User: What chemical problem does this site on 5-formyltetrahydrofolate cyclo-ligase from Ilumatobacter sp. pose for an 87-residue minibinder?

The target sequence is: MRVLRRSVADPVERSRAIVRQLRSMPDVQRADTVMAFTPVAGEPDVTELMVHGGVLPEHEPDPASVDVVIVPGLAFTPRGDRLGQGGGWYDRFLAGLRPDAVTIGVGFHEQVVDHLPVESHDIRLHHIVTA

The starting binder is: SSRRVDVPKPPFGLPNGFPYGAFILRKGGVPPAEMRRRLLERLERNYPERQERYREFLRRRGVSEAEREEALREFREEYEERRRRLQ

A model of the two together, with the target as the first chain:
């Protein structure tokens, strides 16, 4: 198997490192409501953030109710650009957030690239957290 | 001649963009162990529809039957890995 294909070394340990970084952020610590995700293959597992529990929404949550949004992506830049899977759900949801809400992209460090083809109207994330 | 690297990857989420795995962390919510069980149930419940949508997506793009079956096998293997990570 070619190594380049998508070997993610130590994904459990690196996911835990990402969770530790997230827990240390003041914006996450003081948030009442944090939106996160269950991982697909190649994404960090951040479900250990469930310290006090969670809610599985049946409908799209109101963006105004969320203090922090933790998002996956295919790739990120250090400036906060994000390449998603398509379909636009995160892009639309992020556009509806309160001005004081905080957006955090999470990925393995191999997913950070110097540049992405972005449009001028694309939303940049406030933080990128990797391991 | 068809190149195997041209097989399209699945369009995760659905065409409307809904992310099946999104959840909210909030005090007083469902406890962590129960949350994992509910996330696993949601993943398993939605998998047949997601697999069928991917099969149809590949068919509409003209992917050969042999390449479709290979892509669907990879799709299932990724699904099984998600299940393991939630257990």
């Amino acid at each position: 198997m070619r190594v380049l294909r998508r070997s993610v070394a130590d994904p459990v340990e690196r996911s835990r490192a990402i969770v530790r970084q997230l827990r240390s952020m003041p914006d996450v610590q003081r948030a009442d409501t944090v939106m996160a995700f269950t991982p697909v293959a190649g994404e960090p597992d951040v479900t250990e953030l469930m310290v006090h529990g969670g809610v599985l929404p049946e409908h799209e949550p109101d963006p105004a109710s969320v203090d922090v949004v933790i998002v996956p992506g295919l790739a990120f830049t250090p400036r906060g650009d994000r390449l998603g899977q398509g379909g636009g759900w995160y892009d639309r949801f992020l556009a509806g957030l309160r001005p004081d809400a905080v957006t955090i992209g999470v990925g393995f460090h191999e997913q950070v690239v110097d540049h992405l083809p972005v449009e001028s109207h694309d939303i940049r994330l406030h933080h990128i957290v990797t391991a | 001649s068809s190149r195997r690297v041209d097989v399209p990857k699945p369009p995760f989420g659905l065409p409307n963009g809904f992310p099946y795995g999104a959840f909210i962390l909030r005090k007083g919510g469902v406890p962590p162990a129960e949350m994992r069980r509910r996330l696993l149930e949601r993943l398993e419940r939605n998998y047949p529809e997601r697999q069928e949508r991917y099969r149809e997506f590949l068919r509409r793009r003209g992917v050969s039957e042999a390449e479709r079956e290979e892509a669907l096998r990879e799709f299932r293997e990724e699904y099984e890995e998600r299940r393991r990570r939630l257990q």

Model: The site combines exposed backbone, which needs hydrogen-bond partners once water is displaced, with nonpolar side chains that need covering. A binder has to satisfy both at once. The starting design runs a short strand along target residues Val34 to Ala36, sets its first helix against target Met50, and reaches target Trp89 with a loop. All structures and outcomes here are predicted, not measured.

User: Each step edits the reference, the best binder so far. What does F18R/I24V do to the starting design?

Model: It is expected to hurt, and no reliable pose emerges. In the reference, the binder's loop residue Phe18 grazes target Trp89, while its strand residue Ile24 rests on target Met35 and pairs its backbone with target Val55. Adding charge at one position and trimming carbon at the other may weaken nonpolar packing, but the effects cannot be separated.

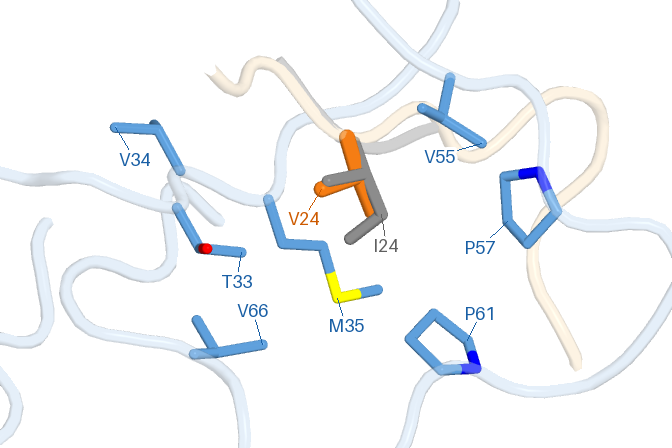
I24V near target Met35, Val55 and Pro57, with the old side chain gray, the new one orange and target residues blue. Dashes in these pictures mark polar contacts in a single prediction; a bond that most other predictions lack is treated as absent in the text.

User: What about V30H?

Model: This edit is expected to help, and it becomes the reference. The binder's His30, in a loop, keeps valine's backbone hydrogen bond to target Gly54. The differences lie elsewhere: binder Phe18 gains target Met35, binder Arg82 bonds to the backbone of target Thr38, and binder Glu78 moves from target Ala41 to Val40, though the binder's Met35 loses target Leu56. The benefit may be indirect, since histidine adds no contact itself.

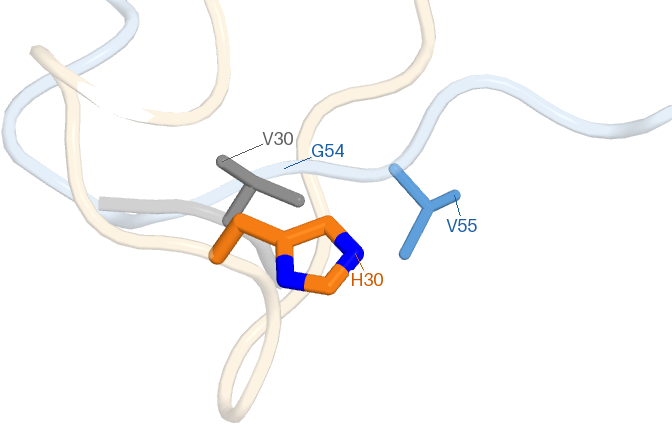
V30H beside target Gly54 and Val55.

User: And K9L/F23S/L25I?

Model: Together they are expected to hurt, leaving the binder's placement uncertain. Its loop residue Lys9 lies against target Gln85 in the reference. On its strand, Phe23 covers target Ala36, Phe37, Thr38, Thr47 and Met50, and Leu25 covers Val34, Leu49 and Met50. Small, polar serine cannot fill the space of a phenyl ring, which makes it a plausible but unisolated cause.

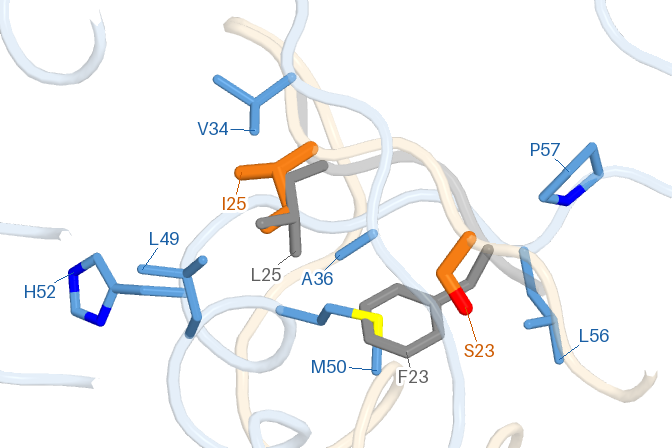
F23S and L25I among target Val34, Ala36, Leu49 and Met50.

User: How does R26H fare alone?

Model: It is expected to hurt badly, with no dependable pose. The binder's Arg26, just past the strand, makes a backbone hydrogen bond with target Gly53. Histidine has the same backbone atoms, so that contact does not explain the loss.

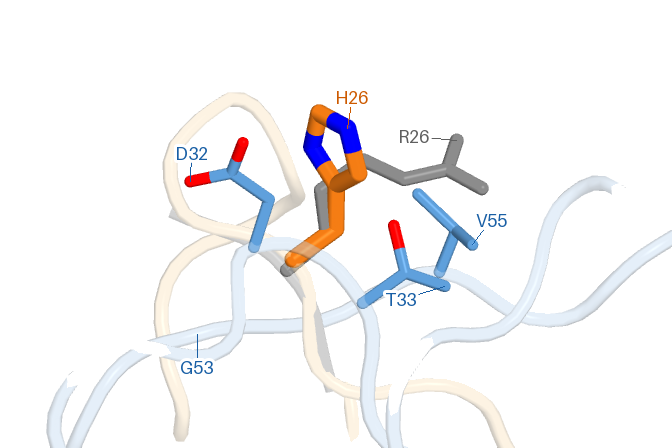
R26H near target Asp32, Thr33 and Gly53.

User: What follows from N16F/P19Y?

Model: The pair is expected to hurt. In the binder's loop, Asn16 hydrogen-bonds to the backbone of target Glu58, whereas Phe16 finds no lasting partner. Tyr19 gives up proline's packing on target Trp89 for target His59 and a bond to the Glu60 backbone. The binder's second helix also loses its bonds to target Thr38 and Asp45, so the new contacts apparently fail to repay the old.

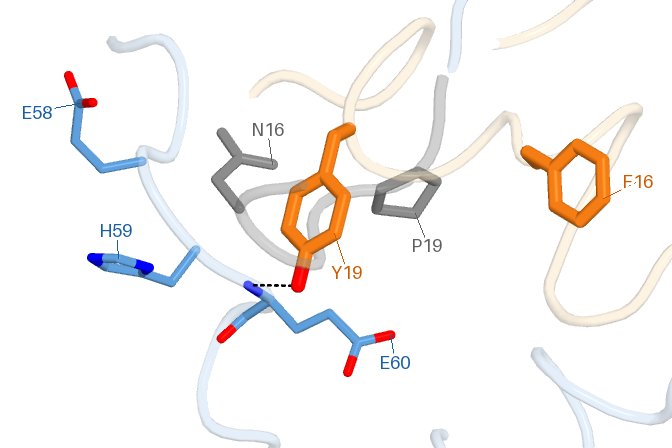
P19Y and N16F near target Glu58, His59 and Glu60, with the old binder laid onto the new pose.

User: What happens with L25I/P32S?

Model: These are expected to hurt a great deal, and the complex has no trustworthy arrangement. The binder's Leu25 pairs its backbone with target Val34 and packs around Leu49, while its Pro32, early in the first helix, sits on target Met50 and Val51. Isoleucine branches closer to the backbone, and serine removes a rigid nonpolar ring. Either could disturb the fit.

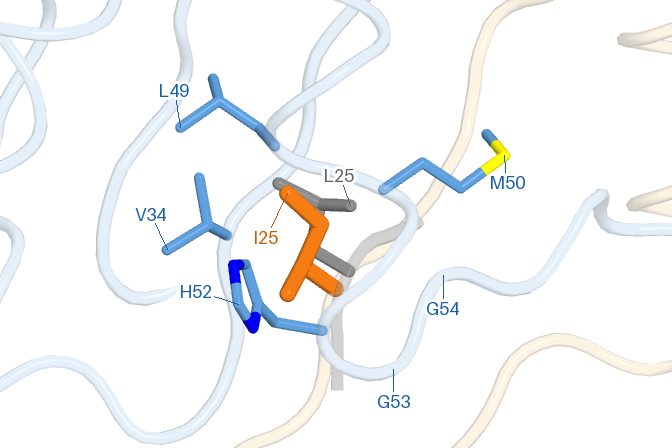
L25I near target Val34, Leu49 and Met50.

User: And F18M/M35L?

Model: This pair is expected to help and is carried forward. The binder's Met18 keeps phenylalanine's contacts with target Met35, Pro57, Glu60 and Pro61. In the first helix, Leu35 keeps target Met50, Gly54 and Val55 and adds Leu56. Binder Pro19 also gains target Tyr90, while Leu25 loses target Met50. Both replacements stay nonpolar and may simply fit better, though neither can take sole credit.

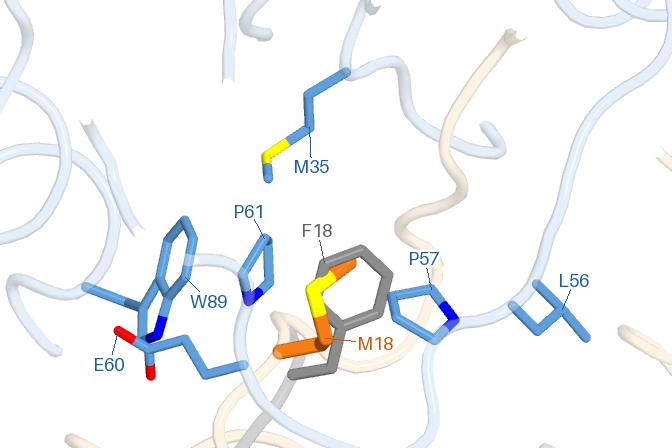
F18M near target Met35, Pro57, Glu60 and Pro61.

User: What does F23E/L35Y do?

Model: It is expected to hurt severely, and no convincing pose remains. The binder's Phe23 and Leu35 both cover target Met50 in the reference. Glutamate would bring a charge into that largely nonpolar area, where shedding water is costly, and tyrosine would add bulk and a hydroxyl. Either or both may be responsible.

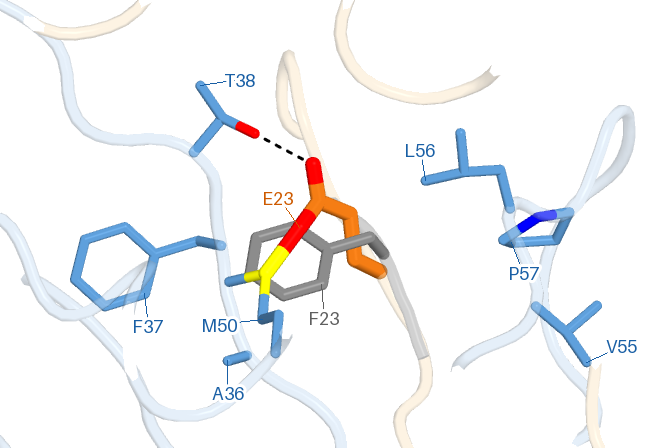
F23E near target Ala36, Phe37, Thr38 and Met50.

User: How about N16D/M18R/I24V?

Model: The combination is expected to hurt heavily, with the binding mode unresolved. In the reference, binder Asn16 runs along target Pro57 to Glu60, and binder Met18 and Ile24 both touch target Met35 and Pro57. As in the first step, arginine and valine may compromise that shared patch, but no single edit is isolated.

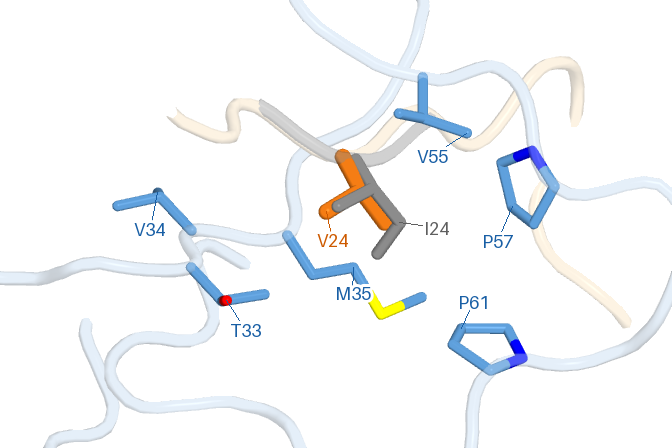
I24V near target Met35, Val55, Pro57 and Pro61.

User: What is the prediction for R36Y?

Model: It is expected to hurt substantially. In the binder's first helix, Arg36 lies on target Met50. Tyr36 keeps that contact and adds packing and hydrogen bonds with target Thr47. Elsewhere, binder Arg85 loses its salt bridge to target Asp45 and binder Glu81 leaves target Val40, although Met18 and Leu25 gain contacts. The ring may unsettle the second helix, but the contacts do not clearly explain so large a loss.

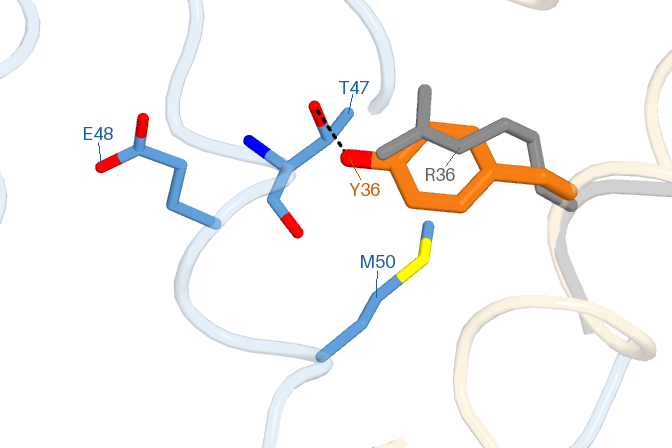
R36Y near target Thr47, Glu48 and Met50.

User: And N16D/I24V/R85K?

Model: This set is expected to hurt greatly. The binder's Asp16 only brushes target Glu60, and Val24 loses both packing and backbone pairing with target Val55. In the second helix, Lys85 stays on target Pro39 but lacks arginine's salt bridge to Asp45. Binder Arg26 also loses its bond to target Gly53, suggesting that the pairing frays around the strand.

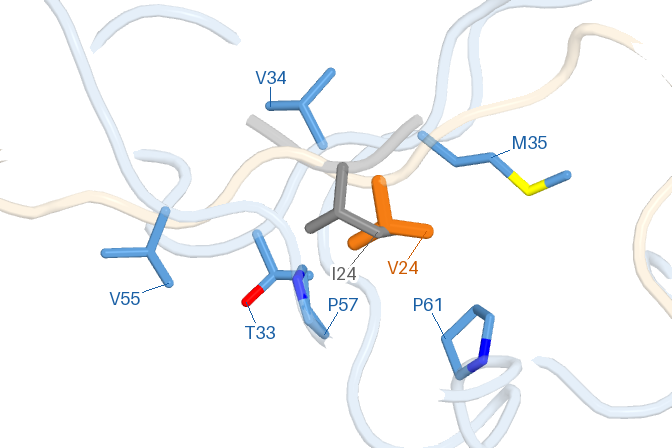
I24V with target Met35, Val55, Pro57 and Pro61.

User: What comes of F23I/R26H?

Model: They are expected to hurt considerably. The binder's Ile23 keeps the backbone bond to target Ala36 and gains Leu56, but no longer reaches Thr47 or Met50. Binder His26 retains the bond to target Gly53. The smaller side chain at 23 may matter, but R26H already fares badly alone and could account for the result.

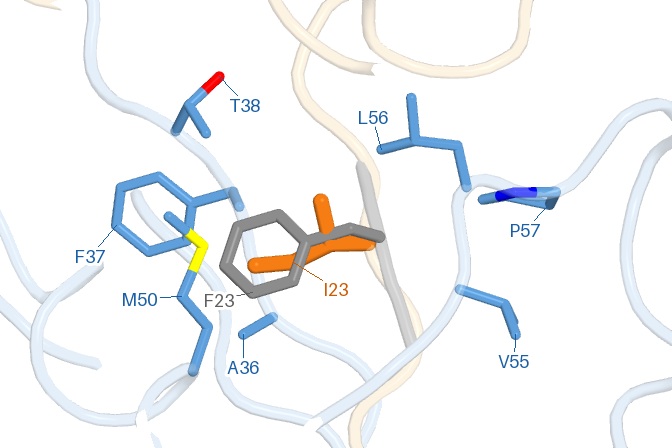
F23I near target Ala36, Thr38, Met50 and Leu56.

User: What about I24F/L25W/L86Q?

Model: These edits are expected to hurt sharply, and the prediction settles on no clear pose. The binder's Ile24 and Leu25 hold the strand against target Val55 and Val34, where large rings might obstruct close backbone pairing. Gln86 also puts a polar group where the second helix rests a leucine on target Thr38. Their shares are unknown.

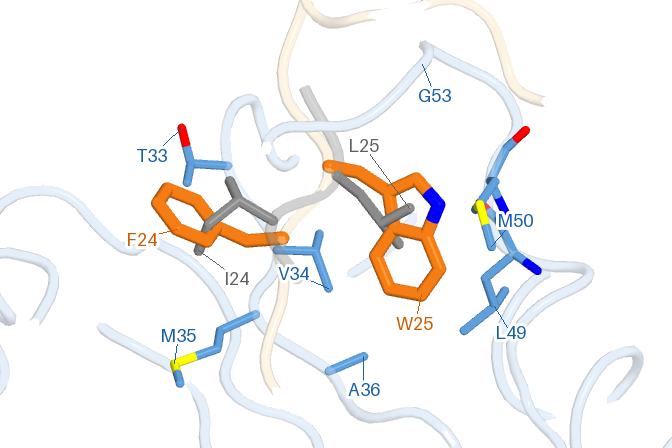
I24F and L25W near target Val34, Met35 and Leu49.

User: And L25I/L39Y/L86M?

Model: The trio is expected to hurt by a wide margin. Binder Ile25 preserves leucine's contacts. Tyr39, in the first helix, stays on target Thr38 and Leu56 and adds a hydrogen bond to Thr38, while Met86 extends from target Thr38 to Thr47 and Met50. However, binder Glu81 and Arg82 leave target Val40, and Arg82 stops packing on Thr38. Crowding there may displace the second helix.

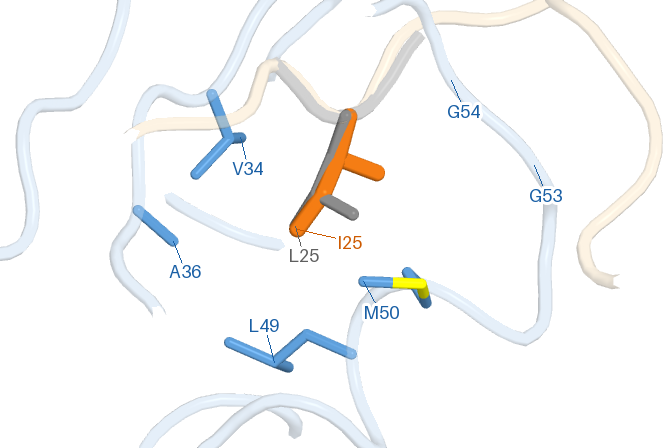
L25I near target Val34, Ala36 and Leu49.

User: How does M18F/F23H/L25F do?

Model: It is expected to hurt badly, and the binder finds no well-defined position. Phe18 restores a residue that earlier references accommodate, so suspicion falls more on the binder's strand. His23 would be more polar against target Phe37 and Met50, and Phe25 bulkier against Val34 and Leu49.

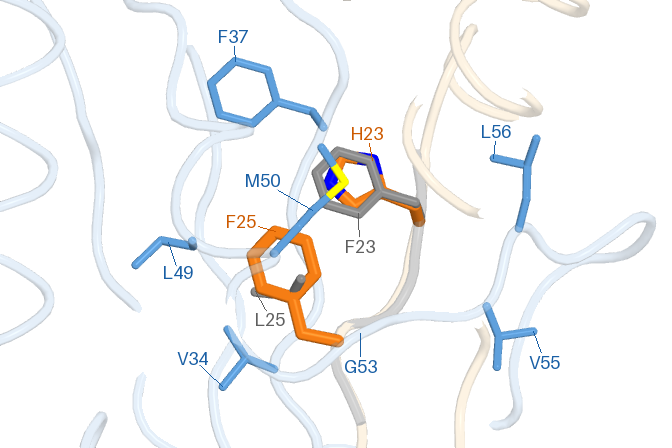
F23H and L25F near target Val34, Phe37, Leu49 and Met50.

User: What does P11R/E77R/R85H bring?

Model: It is expected to hurt. The binder's loop residue Pro11 touches target Gly87, whereas Arg11 reaches Val40, the Thr38 backbone and, through a salt bridge, Glu43. In the second helix, Arg77 loses glutamate's faint touch on target Arg6, and His85 gives up target Pro39 and the salt bridge to Asp45. The new charge pair apparently does not offset the other changes.

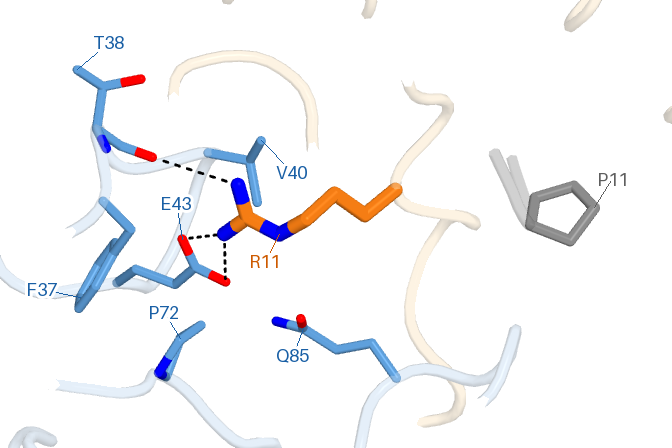
P11R near target Thr38, Val40 and Glu43, with the old binder laid onto the new pose.

User: And G13V/N16D/Y20I?

Model: These loop edits are expected to help, and the reference takes all of them. Binder positions 13 and 20 have no persistent target contact before or after, and Asp16 keeps only a bond to the backbone of target Glu60. Binder Met18 gains target His59 and Trp89 while losing Pro61, and Ile24 gains target Thr33. A reshaped loop could be the reason, though the contacts leave it open. N16D's presence in earlier losing sets evidently does not rule it out.

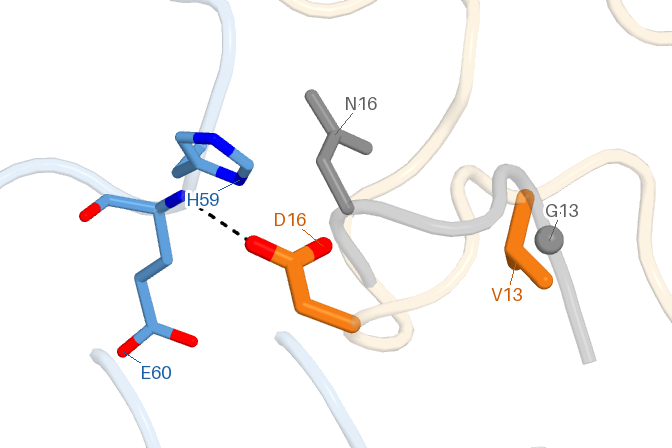
N16D and G13V with target His59 and Glu60, the old binder laid onto the new pose.

User: What about L25I/L35W?

Model: The pair is expected to hurt. Binder Ile25 keeps its contacts and adds target Met50, while Trp35 spreads to target Thr38 and Thr47 but leaves Val55. Binder Ile24 loses its packing on target Thr33 and Val55, and Pro32 loses Val51. The large indole may shift its neighbors, although isoleucine could contribute too.

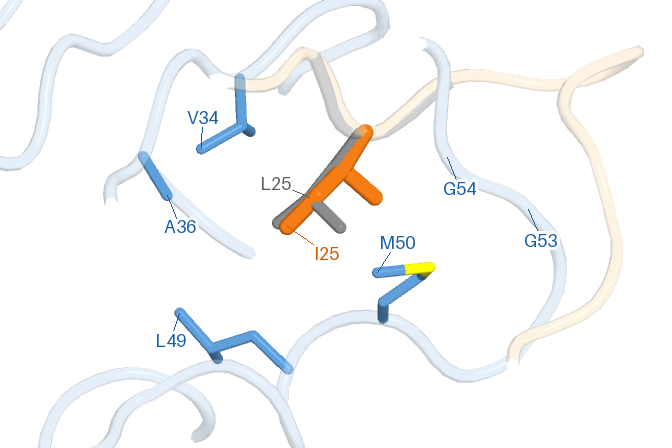
L25I near target Val34, Leu49 and Met50.

User: And R38A?

Model: It is expected to make little difference, so the reference stays. In the binder's first helix, Arg38 only skims target Leu56, and Ala38 packs against it. The long charged side chain appears dispensable.

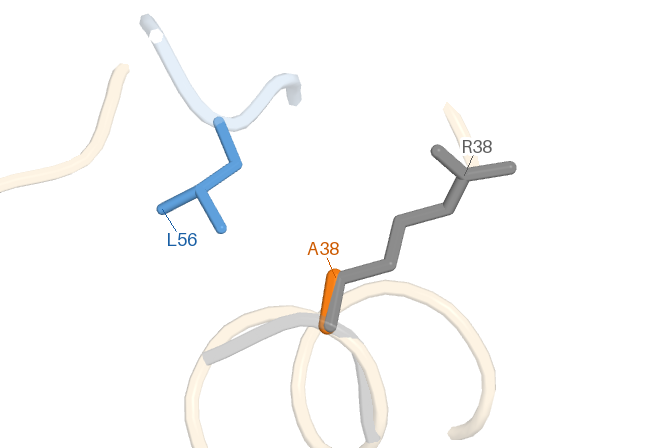
R38A beside target Leu56.

User: Which design comes out best overall?

Model: The one carrying G13V/N16D/F18M/Y20I/V30H/M35L. It is predicted to be far better than the start, with a confidently modelled interface.

Its sequence is: SSRRVDVPKPPFVLPDGMPIGAFILRKGGHPPAELRRRLLERLERNYPERQERYREFLRRRGVSEAEREEALREFREEYEERRRRLQ

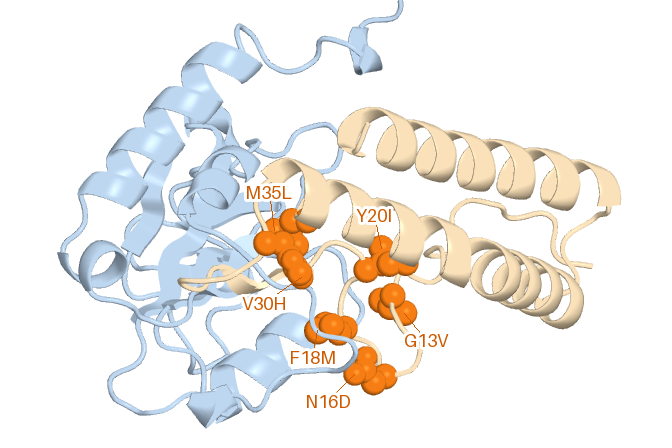
The whole final complex, with the target pale blue, the binder pale orange and side chains that differ from the start as orange spheres.

User: What does this target want from a binder?

Model: The predictions favor backbone pairing surrounded by closely fitted nonpolar side chains. Binder Gly21, Phe23 and Leu25 pair with target Thr38, Ala36 and Val34, while binder Ile24, Arg26 and His30 pair with target Val55, Gly53 and Gly54. The favored strand has an aromatic Phe23 over target Phe37 and Met50, flanked by the medium aliphatic Ile24 and Leu25.

In the binder's first helix, Pro32, Leu35 and Leu39 cover the patch around target Met50 and Leu56. In its loop, a flexible nonpolar Met18 and a compact Pro19 meet target Trp89. The predictions also favor keeping binder Arg26 and Arg36, each costly to replace in the single edit tried, whereas position 38 accepts alanine.

They disfavor charged or polar residues at binder positions 18 and 23, resizing or rebranching at 24 and 25, and large rings at 35 and 39, though that evidence comes from combined edits. Above all, they favor preserving the existing fit, because an added contact often comes with losses elsewhere.